# Design review: an antibody Fv against an ACB domain-containing protein

The target was an ACB domain-containing protein from Ditrysia.

Target sequence: MSLDEQFSKVSTSVRNWKTTPSNDENLALYSLYKQATIGDVNIAEPSGMVENAKFKAWSGRKGISQDDAKKQYIDLAEKLAPKYA

Starting Fv, with its heavy chain (HC) and light chain (LC) each numbered sequentially: VH: EVQLVQSGAEVKKPGSSVKVSCKASGYTFDEHFMHWVRQAPGQGLEWIGEIDPEDGNTKYNQKFKDRATLTVDKSTSTAYMELSSLRSEDTAVYYCARDYGFILKRGLDVWGQGTLVTVSS VL: DIQMTQSPSSVSASVGDRVTITCKASQSINDHLAWYQQKPGKSPKLLIYKAFGLQSGVPSRFSDSGSGTDFTLTISSLQPEDFATYFCQQGYTRPRTFGGGTKVEIK

Modelled complex:
Amino acid sequence: MSLDEQFSKVSTSVRNWKTTPSNDENLALYSLYKQATIGDVNIAEPSGMVENAKFKAWSGRKGISQDDAKKQYIDLAEKLAPKYA
Amino acid sequence: EVQLVQSGAEVKKPGSSVKVSCKASGYTFDEHFMHWVRQAPGQGLEWIGEIDPEDGNTKYNQKFKDRATLTVDKSTSTAYMELSSLRSEDTAVYYCARDYGFILKRGLDVWGQGTLVTVSS
Amino acid sequence: DIQMTQSPSSVSASVGDRVTITCKASQSINDHLAWYQQKPGKSPKLLIYKAFGLQSGVPSRFSDSGSGTDFTLTISSLQPEDFATYFCQQGYTRPRTFGGGTKVEIK
Repeated sequence: MSLDEQFSKVSTSVRNWKTTPSNDENLALYSLYKQATIGDVNIAEPSGMVENAKFKAWSGRKGISQDDAKKQYIDLAEKLAPKYA
Repeated sequence: EVQLVQSGAEVKKPGSSVKVSCKASGYTFDEHFMHWVRQAPGQGLEWIGEIDPEDGNTKYNQKFKDRATLTVDKSTSTAYMELSSLRSEDTAVYYCARDYGFILKRGLDVWGQGTLVTVSS
Repeated sequence: DIQMTQSPSSVSASVGDRVTITCKASQSINDHLAWYQQKPGKSPKLLIYKAFGLQSGVPSRFSDSGSGTDFTLTISSLQPEDFATYFCQQGYTRPRTFGGGTKVEIK
């Protein structure tokens, strides 16, 4: 299975987990997902509590390649799956 | 400003279907699950289901699984709920609501204004 | 399914009173509880998501406590605009479930 196929399968699974991760775990997964799918943050800092939290988490991944972000996302998801899948 | 704007009130006969729209603005549409919740007159809130706008994947409350259909149109940032085989007990205000959580479901931080659906013979 | 048992179903109170509403989950939901306020003819408004605190623009007289199965919403000094129905909701697992509501009325 290619990295892209594995990433797509894992990210679909995460979205369908039975129970909900903590805020920090959610932001870690979200930020790696954005870095993996888009790359470095490419928006201006937004207002709004949720939108700003998403921006700050994504900004923290700047410089990680898209492929490395996919690998890190998969690793984190596999670590969290016993608690939430 | 994050907004959810729903289609107008509907009056329906038993056995028919209704489709309610919910247009989203002010945020990245496919990053938040969309939920549908209803409230019968003088009653509490009942979760109908949720849809992932990125891929259209749905989960339903078992009570509605055979009658409810949730869809999205990403190009217009619009979510839809269709409820078939309507009965008088389906008379309610139907809400769309955005999930607070970042892709993963947490709570409902933005609600549409509600759509009254009245089912009467 | 996780049942959310909310009490009381109604409370009559005066401006300035301390109002306490409880919500019990049939199993642990960790801290994935939200509180909503709904005024007549309006959609629900998110007040508090336990893990994230007060929503923007929500007065500090609203607070919550608890974790696991037992949760409380407190209004420390009731104001005229607080007369409404309040709902709890668990966001831990599917289906999402709500408490039956607590109507806060003028005494």

Every structure and binding effect described here was computed rather than measured.

## Trial 1: LC H32T

LC H32, in CDR-L1, rested against target T20 and hydrogen-bonded to its backbone. Predicted engagement of the target by the H32T variant was essentially unchanged, so the starting design remained the running best.

Threonine made no stable contact, and HC E54 lost its bonds to target R15 and Y33. New packing between LC F52 and target A53 may have offset these losses.

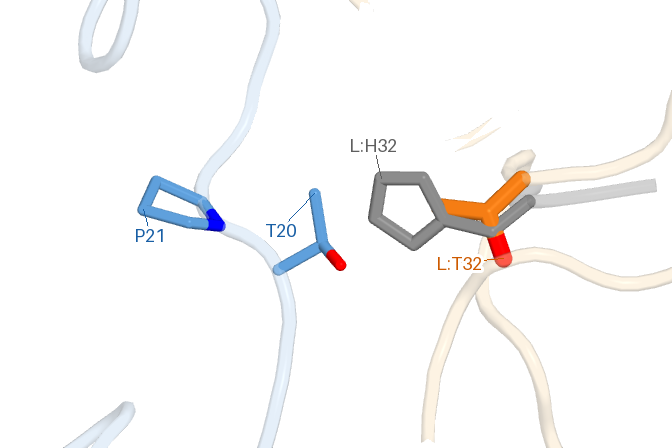
LC H32T beside target T20 and P21, with the old side chain gray, the new one orange and target residues blue. Throughout, dashed lines are the polar contacts of just the one model drawn; a bond that most other predictions lack is treated as absent in the text.

## Trial 2: HC H32W + HC L104Q

HC H32, in CDR-H1, hydrogen-bonded to target K54, while HC L104, in CDR-H3, lay against target V14, P21 and N26. What the pair produced was weaker predicted binding, and it was dropped.

The variant could not be placed reliably on the target. Tryptophan's bulk or glutamine's polarity beside a partly nonpolar patch could have been responsible, but neither edit was tested alone.

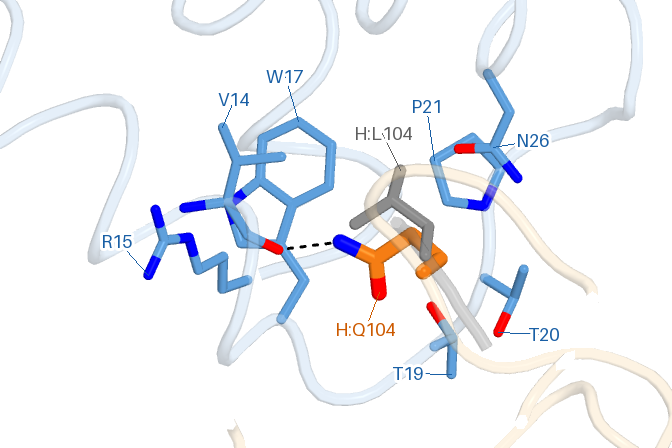
HC L104Q with nearby target residues, including V14, P21 and N26.

## Trial 3: HC I103G + LC D31E

HC I103, in CDR-H3, packed against target R15, Y30 and Y33, whereas LC D31, in CDR-L1, had no lasting contact. The computed verdict on the pair was a gain, and both edits were carried forward.

The backbone of HC G103 hydrogen-bonded to target N26, LC E31 grazed target S22 and N23, and LC F52 reached target A53. Glycine's flexibility may have let the loop trade side-chain packing for a backbone bond, though its share of the gain was not isolated.

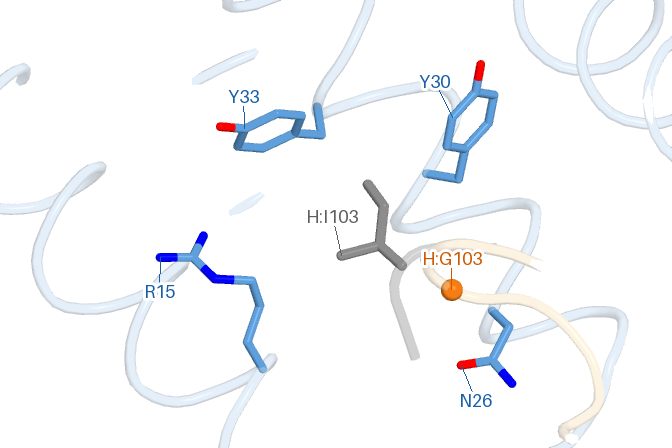
HC I103G among target R15, N26, Y30 and Y33.

## Trial 4: LC Q55W

LC Q55, in CDR-L2, only brushed target M49. In the model, the Q55W variant seemed to bind about as strongly as the running best, and it was not kept.

Tryptophan might have suited a nonpolar methionine, but it found no steady partner. The position probably lay too near the edge of the interface to matter.

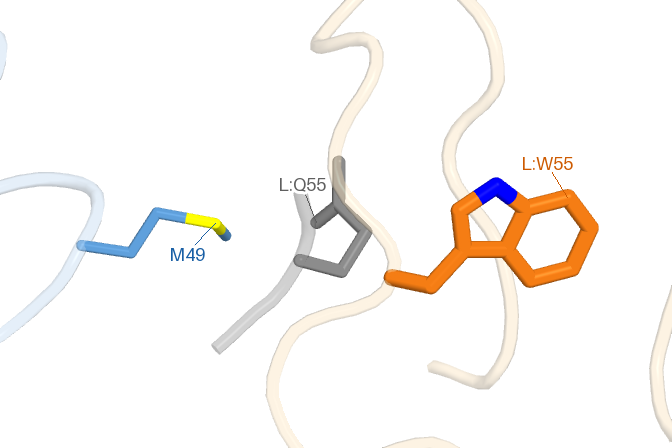
LC Q55W and target M49.

## Trial 5: LC A51G

LC A51, also in CDR-L2, sat against target N23. Grafting A51G onto the running best improved its predicted grip on the target, and the edit was retained.

Glycine made only slight contact with target N23. Elsewhere, HC K59 settled against target N16, and the backbone of HC Y100 hydrogen-bonded to target K54. Removing the methyl group may have let the whole Fv seat differently, which would explain new heavy-chain contacts after a light-chain edit.

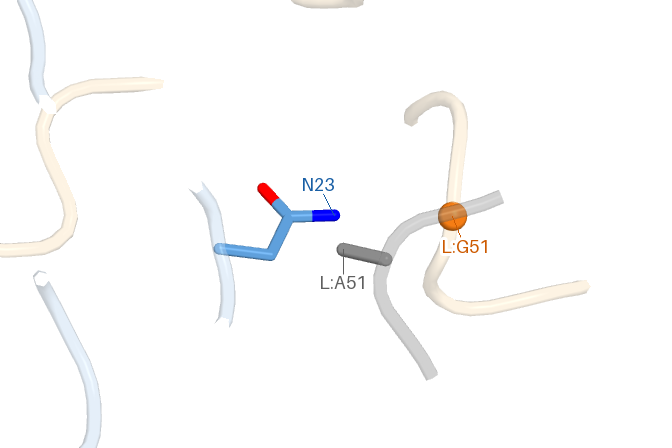
LC A51G beside target N23.

## Trial 6: HC Y100A + HC K105R

In CDR-H3, HC Y100 lay against target V50 and bonded through its backbone to target K54. HC K105 skimmed target V14 through W17, T20 and N26. On assessment, the double variant was predicted to perform like the running best, and neither edit was adopted.

Alanine kept the backbone bond, which needed no ring, but lost the packing. Arginine hydrogen-bonded to the backbone of target W17 and T19, and LC E31 gained a hydrogen bond to target N23. These polar contacts may have balanced the lost nonpolar one.

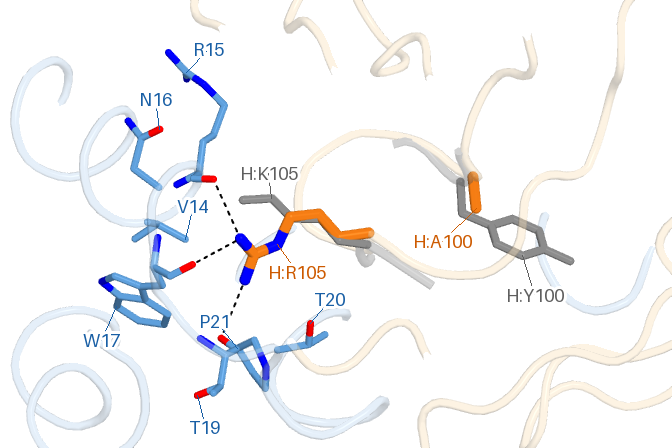
HC Y100A + HC K105R, with target residues including R15, W17, T19 and T20.

## Trial 7: HC F33H + LC R94W

HC F33, in CDR-H1, packed against target R15, and LC R94, in CDR-L3, hydrogen-bonded to the backbone of target W17. Predicted engagement of the target by this variant waned sharply, and the pair was discarded.

Histidine scarcely reached target R15, and HC K59 lost its contact with target N16. Tryptophan spread across target N16, W17 and K18 but lacked arginine's hydrogen bond. The added packing apparently could not replace what was lost, although either edit could have done most of the damage.

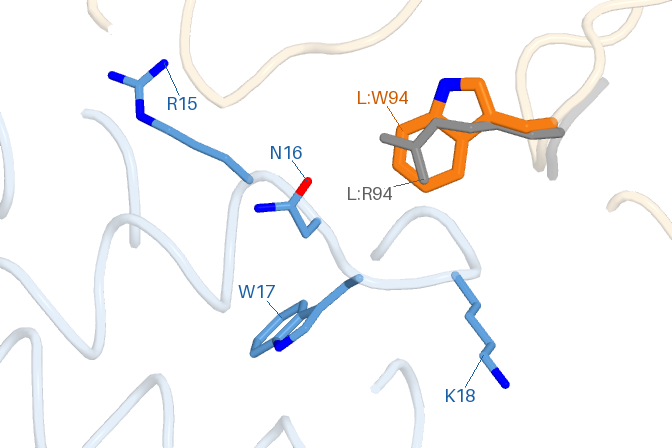
LC R94W alongside target R15, N16, W17 and K18.

## Trial 8: LC G91Y

LC G91, in CDR-L3, hydrogen-bonded through its backbone to target T20. What G91Y produced in the model was weaker binding, so glycine stayed.

The backbone bond survived, and tyrosine added no target contact of its own. LC Y49 gained packing against target V50, while HC E31 lost its salt bridge to target K34. A side chain here may have crowded the neighboring loops and shifted the fit.

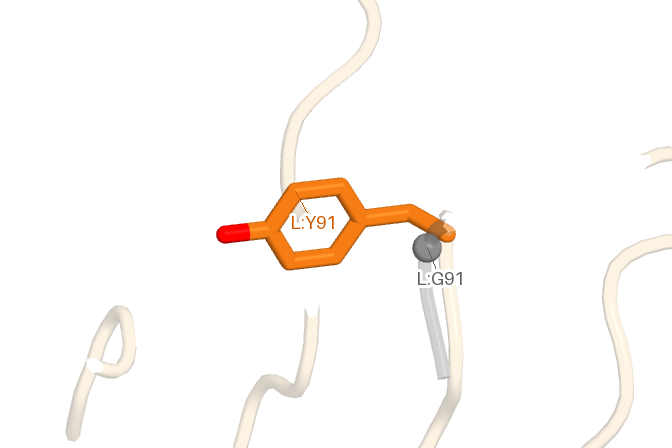
LC G91Y, with no target residue near enough to be shown.

## Trial 9: HC F102Y + HC R106A

Within CDR-H3, HC F102 rested on target Y30 and Y33, and HC R106 made only glancing contact with target N23. The predicted verdict was a gain, and the variant became the running best.

Tyrosine kept the same aromatic partners, while alanine had no steady contact, so the contacts did not explain the improvement. The added hydroxyl or the removal of a long, poorly engaged cationic side chain could have helped.

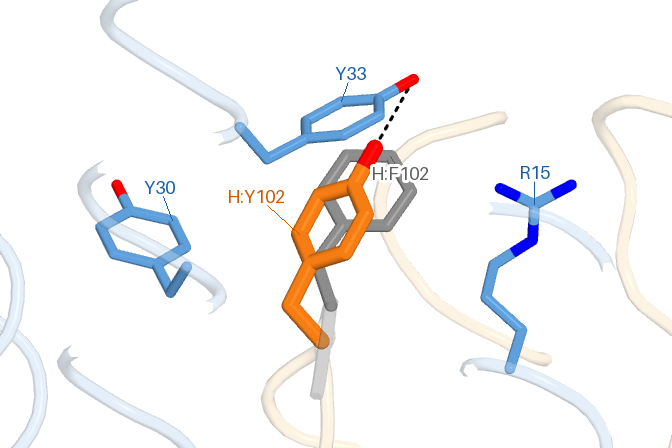
HC F102Y with target R15, Y30 and Y33.

## Trial 10: HC K105R + LC E31D

By now HC K105 hydrogen-bonded to the backbone of target R15. LC E31 lay against target N23 and bonded to both its side chain and backbone. The variant, which restored the original LC aspartate, seemed in the prediction to bind about as strongly as the running best and was set aside.

Arginine placed its positive charge near target R15, and the shorter aspartate lost hold of target N23. LC Y92 gained packing against target T20. Either that compensated, or the lost hydrogen bonds had been worth little.

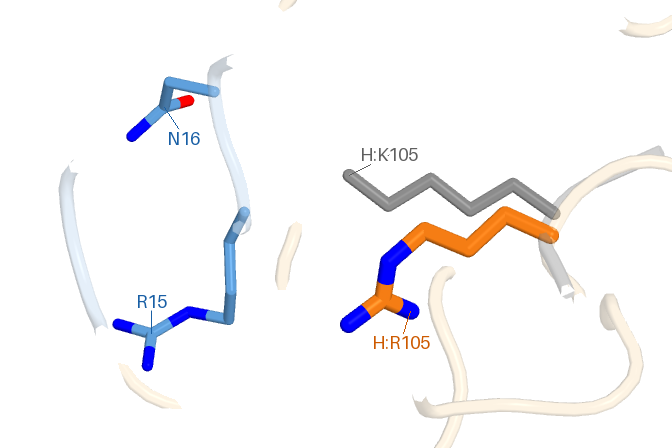
HC K105R near target R15 and N16.

## Trial 11: HC Y102G + HC L104P

HC Y102 packed against target Y30 and Y33, and HC L104 at this stage leaned on target K54. When assessed, the edited binder was expected to perform like the running best, which stayed as it was.

Glycine only grazed target N26, Y30 and K54, and proline lightly touched target V14, T20, P21 and N26. The contacts did not explain why so much packing was dispensable. A changed CDR-H3 shape may have made up for it.

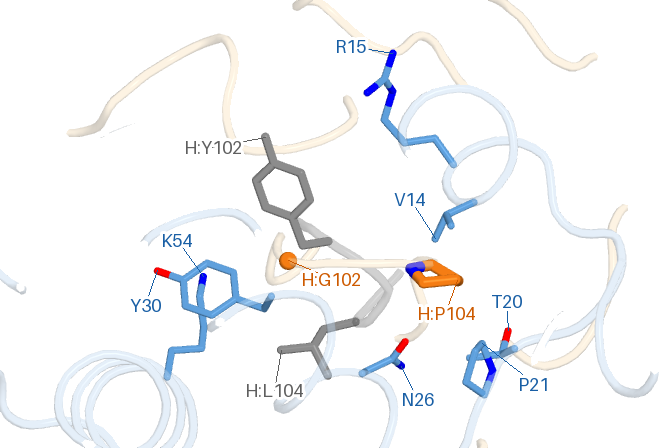
HC Y102G + HC L104P amid target residues including P21, N26, Y30 and K54.

## Trial 12: HC D109P

HC D109, near the end of CDR-H3, held its negative charge close to that of target E51. Grafting D109P onto the running best improved its modelled grip on the target, and the edit was carried forward.

Proline had no lasting target contact, but the framework residue LC Y49 now packed against target V50. Relief of charge repulsion was the likeliest reason for the gain, although proline might also have stiffened the base of the loop.

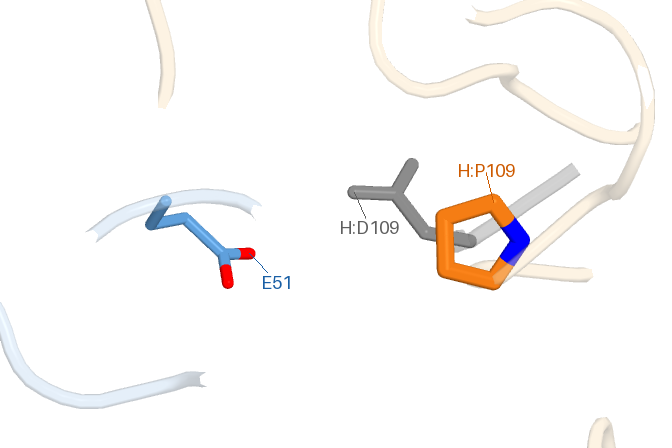
HC D109P and target E51.

## Trial 13: HC D55W + LC F52P

HC D55, in CDR-H2, formed a salt bridge with target R15. LC F52, in CDR-L2, covered target N23, L27, V50 and A53. Computed engagement of the target waned with these edits, and both were rejected.

Tryptophan lay against target T12 but could not pair with the arginine's charge, and proline reached only target V50. Losing the salt bridge, the broad aromatic cover or both probably accounted for the decline.

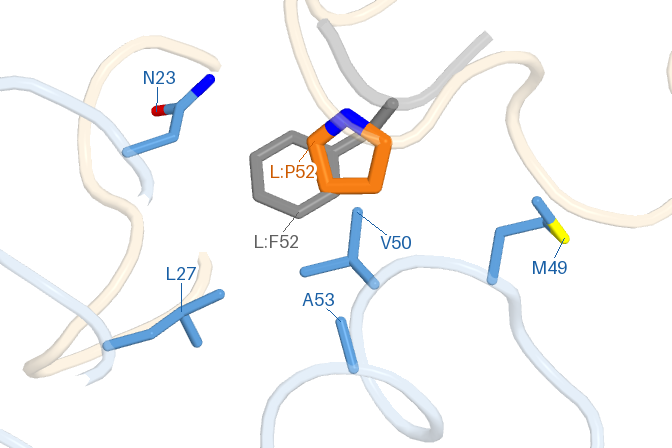
LC F52P with target N23, L27, M49, V50 and A53.

## Trial 14: LC T93S

LC T93, in CDR-L3, hydrogen-bonded to the backbone of target K18. What T93S produced was essentially unaltered predicted binding, and threonine was kept.

Serine still offered a hydroxyl, yet it only brushed target K18 and T19. The original hydrogen bond therefore appeared to contribute little.

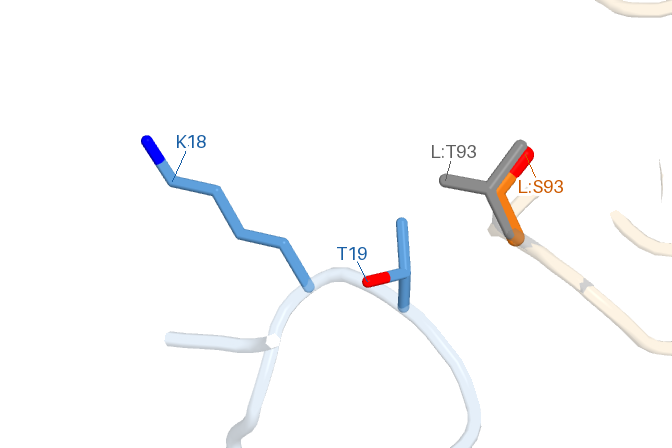
LC T93S beside target K18 and T19.

## Trial 15: LC G91A

LC G91 still made its backbone hydrogen bond to target T20. The computed verdict on G91A was a loss, and the edit was dropped.

Alanine preserved that bond. HC L104 and HC K105 gained packing against target L27 and T20 respectively, while LC Y49 came away from target V50. Both alanine and tyrosine had lowered predicted binding with different contact changes, suggesting that the position needed glycine's small size or backbone freedom.

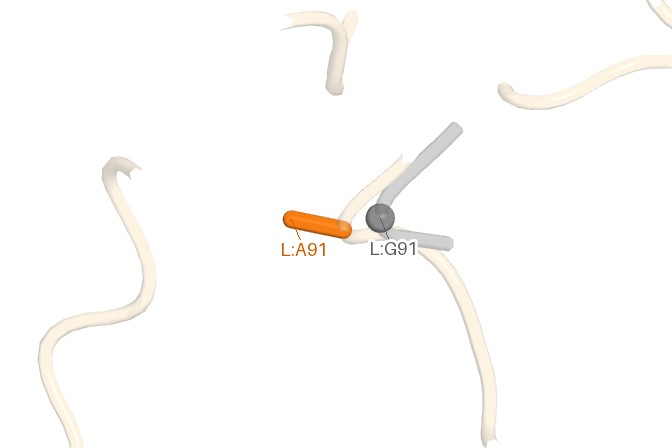
LC G91A, with no target residue close enough to appear.

## The overall best design

The best design came from trial 12 and carried HC F102Y + HC I103G + HC R106A + HC D109P + LC D31E + LC A51G. It was predicted to bind far better than the starting Fv, and its interface was modelled with confidence.

Final sequence: VH: EVQLVQSGAEVKKPGSSVKVSCKASGYTFDEHFMHWVRQAPGQGLEWIGEIDPEDGNTKYNQKFKDRATLTVDKSTSTAYMELSSLRSEDTAVYYCARDYGYGLKAGLPVWGQGTLVTVSS VL: DIQMTQSPSSVSASVGDRVTITCKASQSINEHLAWYQQKPGKSPKLLIYKGFGLQSGVPSRFSDSGSGTDFTLTISSLQPEDFATYFCQQGYTRPRTFGGGTKVEIK

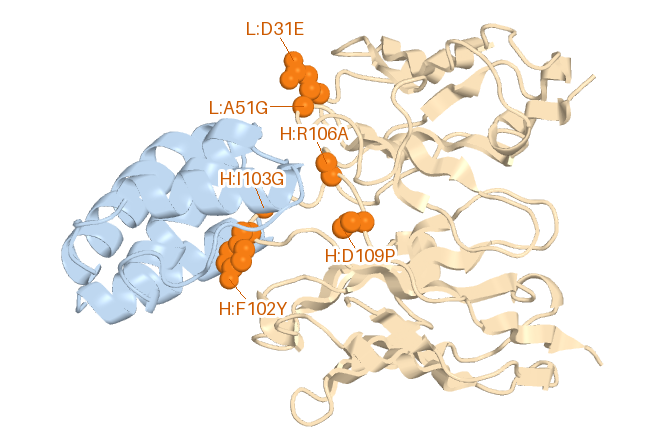
The whole final complex, with the target pale blue, the binder pale orange and side chains that differ from the start as orange spheres.

## What this target wants from a binder

The predictions favored an acidic and aromatic setting for target R15, supplied by salt bridges from HC D52, E54 and D55 and the ring of HC F33. HC E31 paired with target K34. Near target E51, by contrast, they favored an uncharged proline over aspartate at HC position 109.

Along the target loop from W17 to P21, the favored design relied on hydrogen bonds involving backbone atoms, made by LC H32, G91, Y92, T93 and R94. Glycine was preferred at LC position 91, whereas LC H32 and T93 each tolerated a smaller polar residue. Aromatic side chains suited the nonpolar surface around target V50, with LC Y49 against it and LC F52 extending to target L27 and A53.

Elsewhere, small residues often sufficed. Glycine at LC position 51 helped on its own, and HC G103, bonded to target N26, came in a favorable pair. The rings at HC positions 100 and 102 touched the target but were dispensable in paired edits.

The predictions argued against adding a side chain at LC position 91 or placing an acid beside target E51. Less certainly, because the edits were paired, they argued against replacing HC H32, HC F33, HC D55, LC F52 or LC R94. No variant that introduced tryptophan improved predicted binding.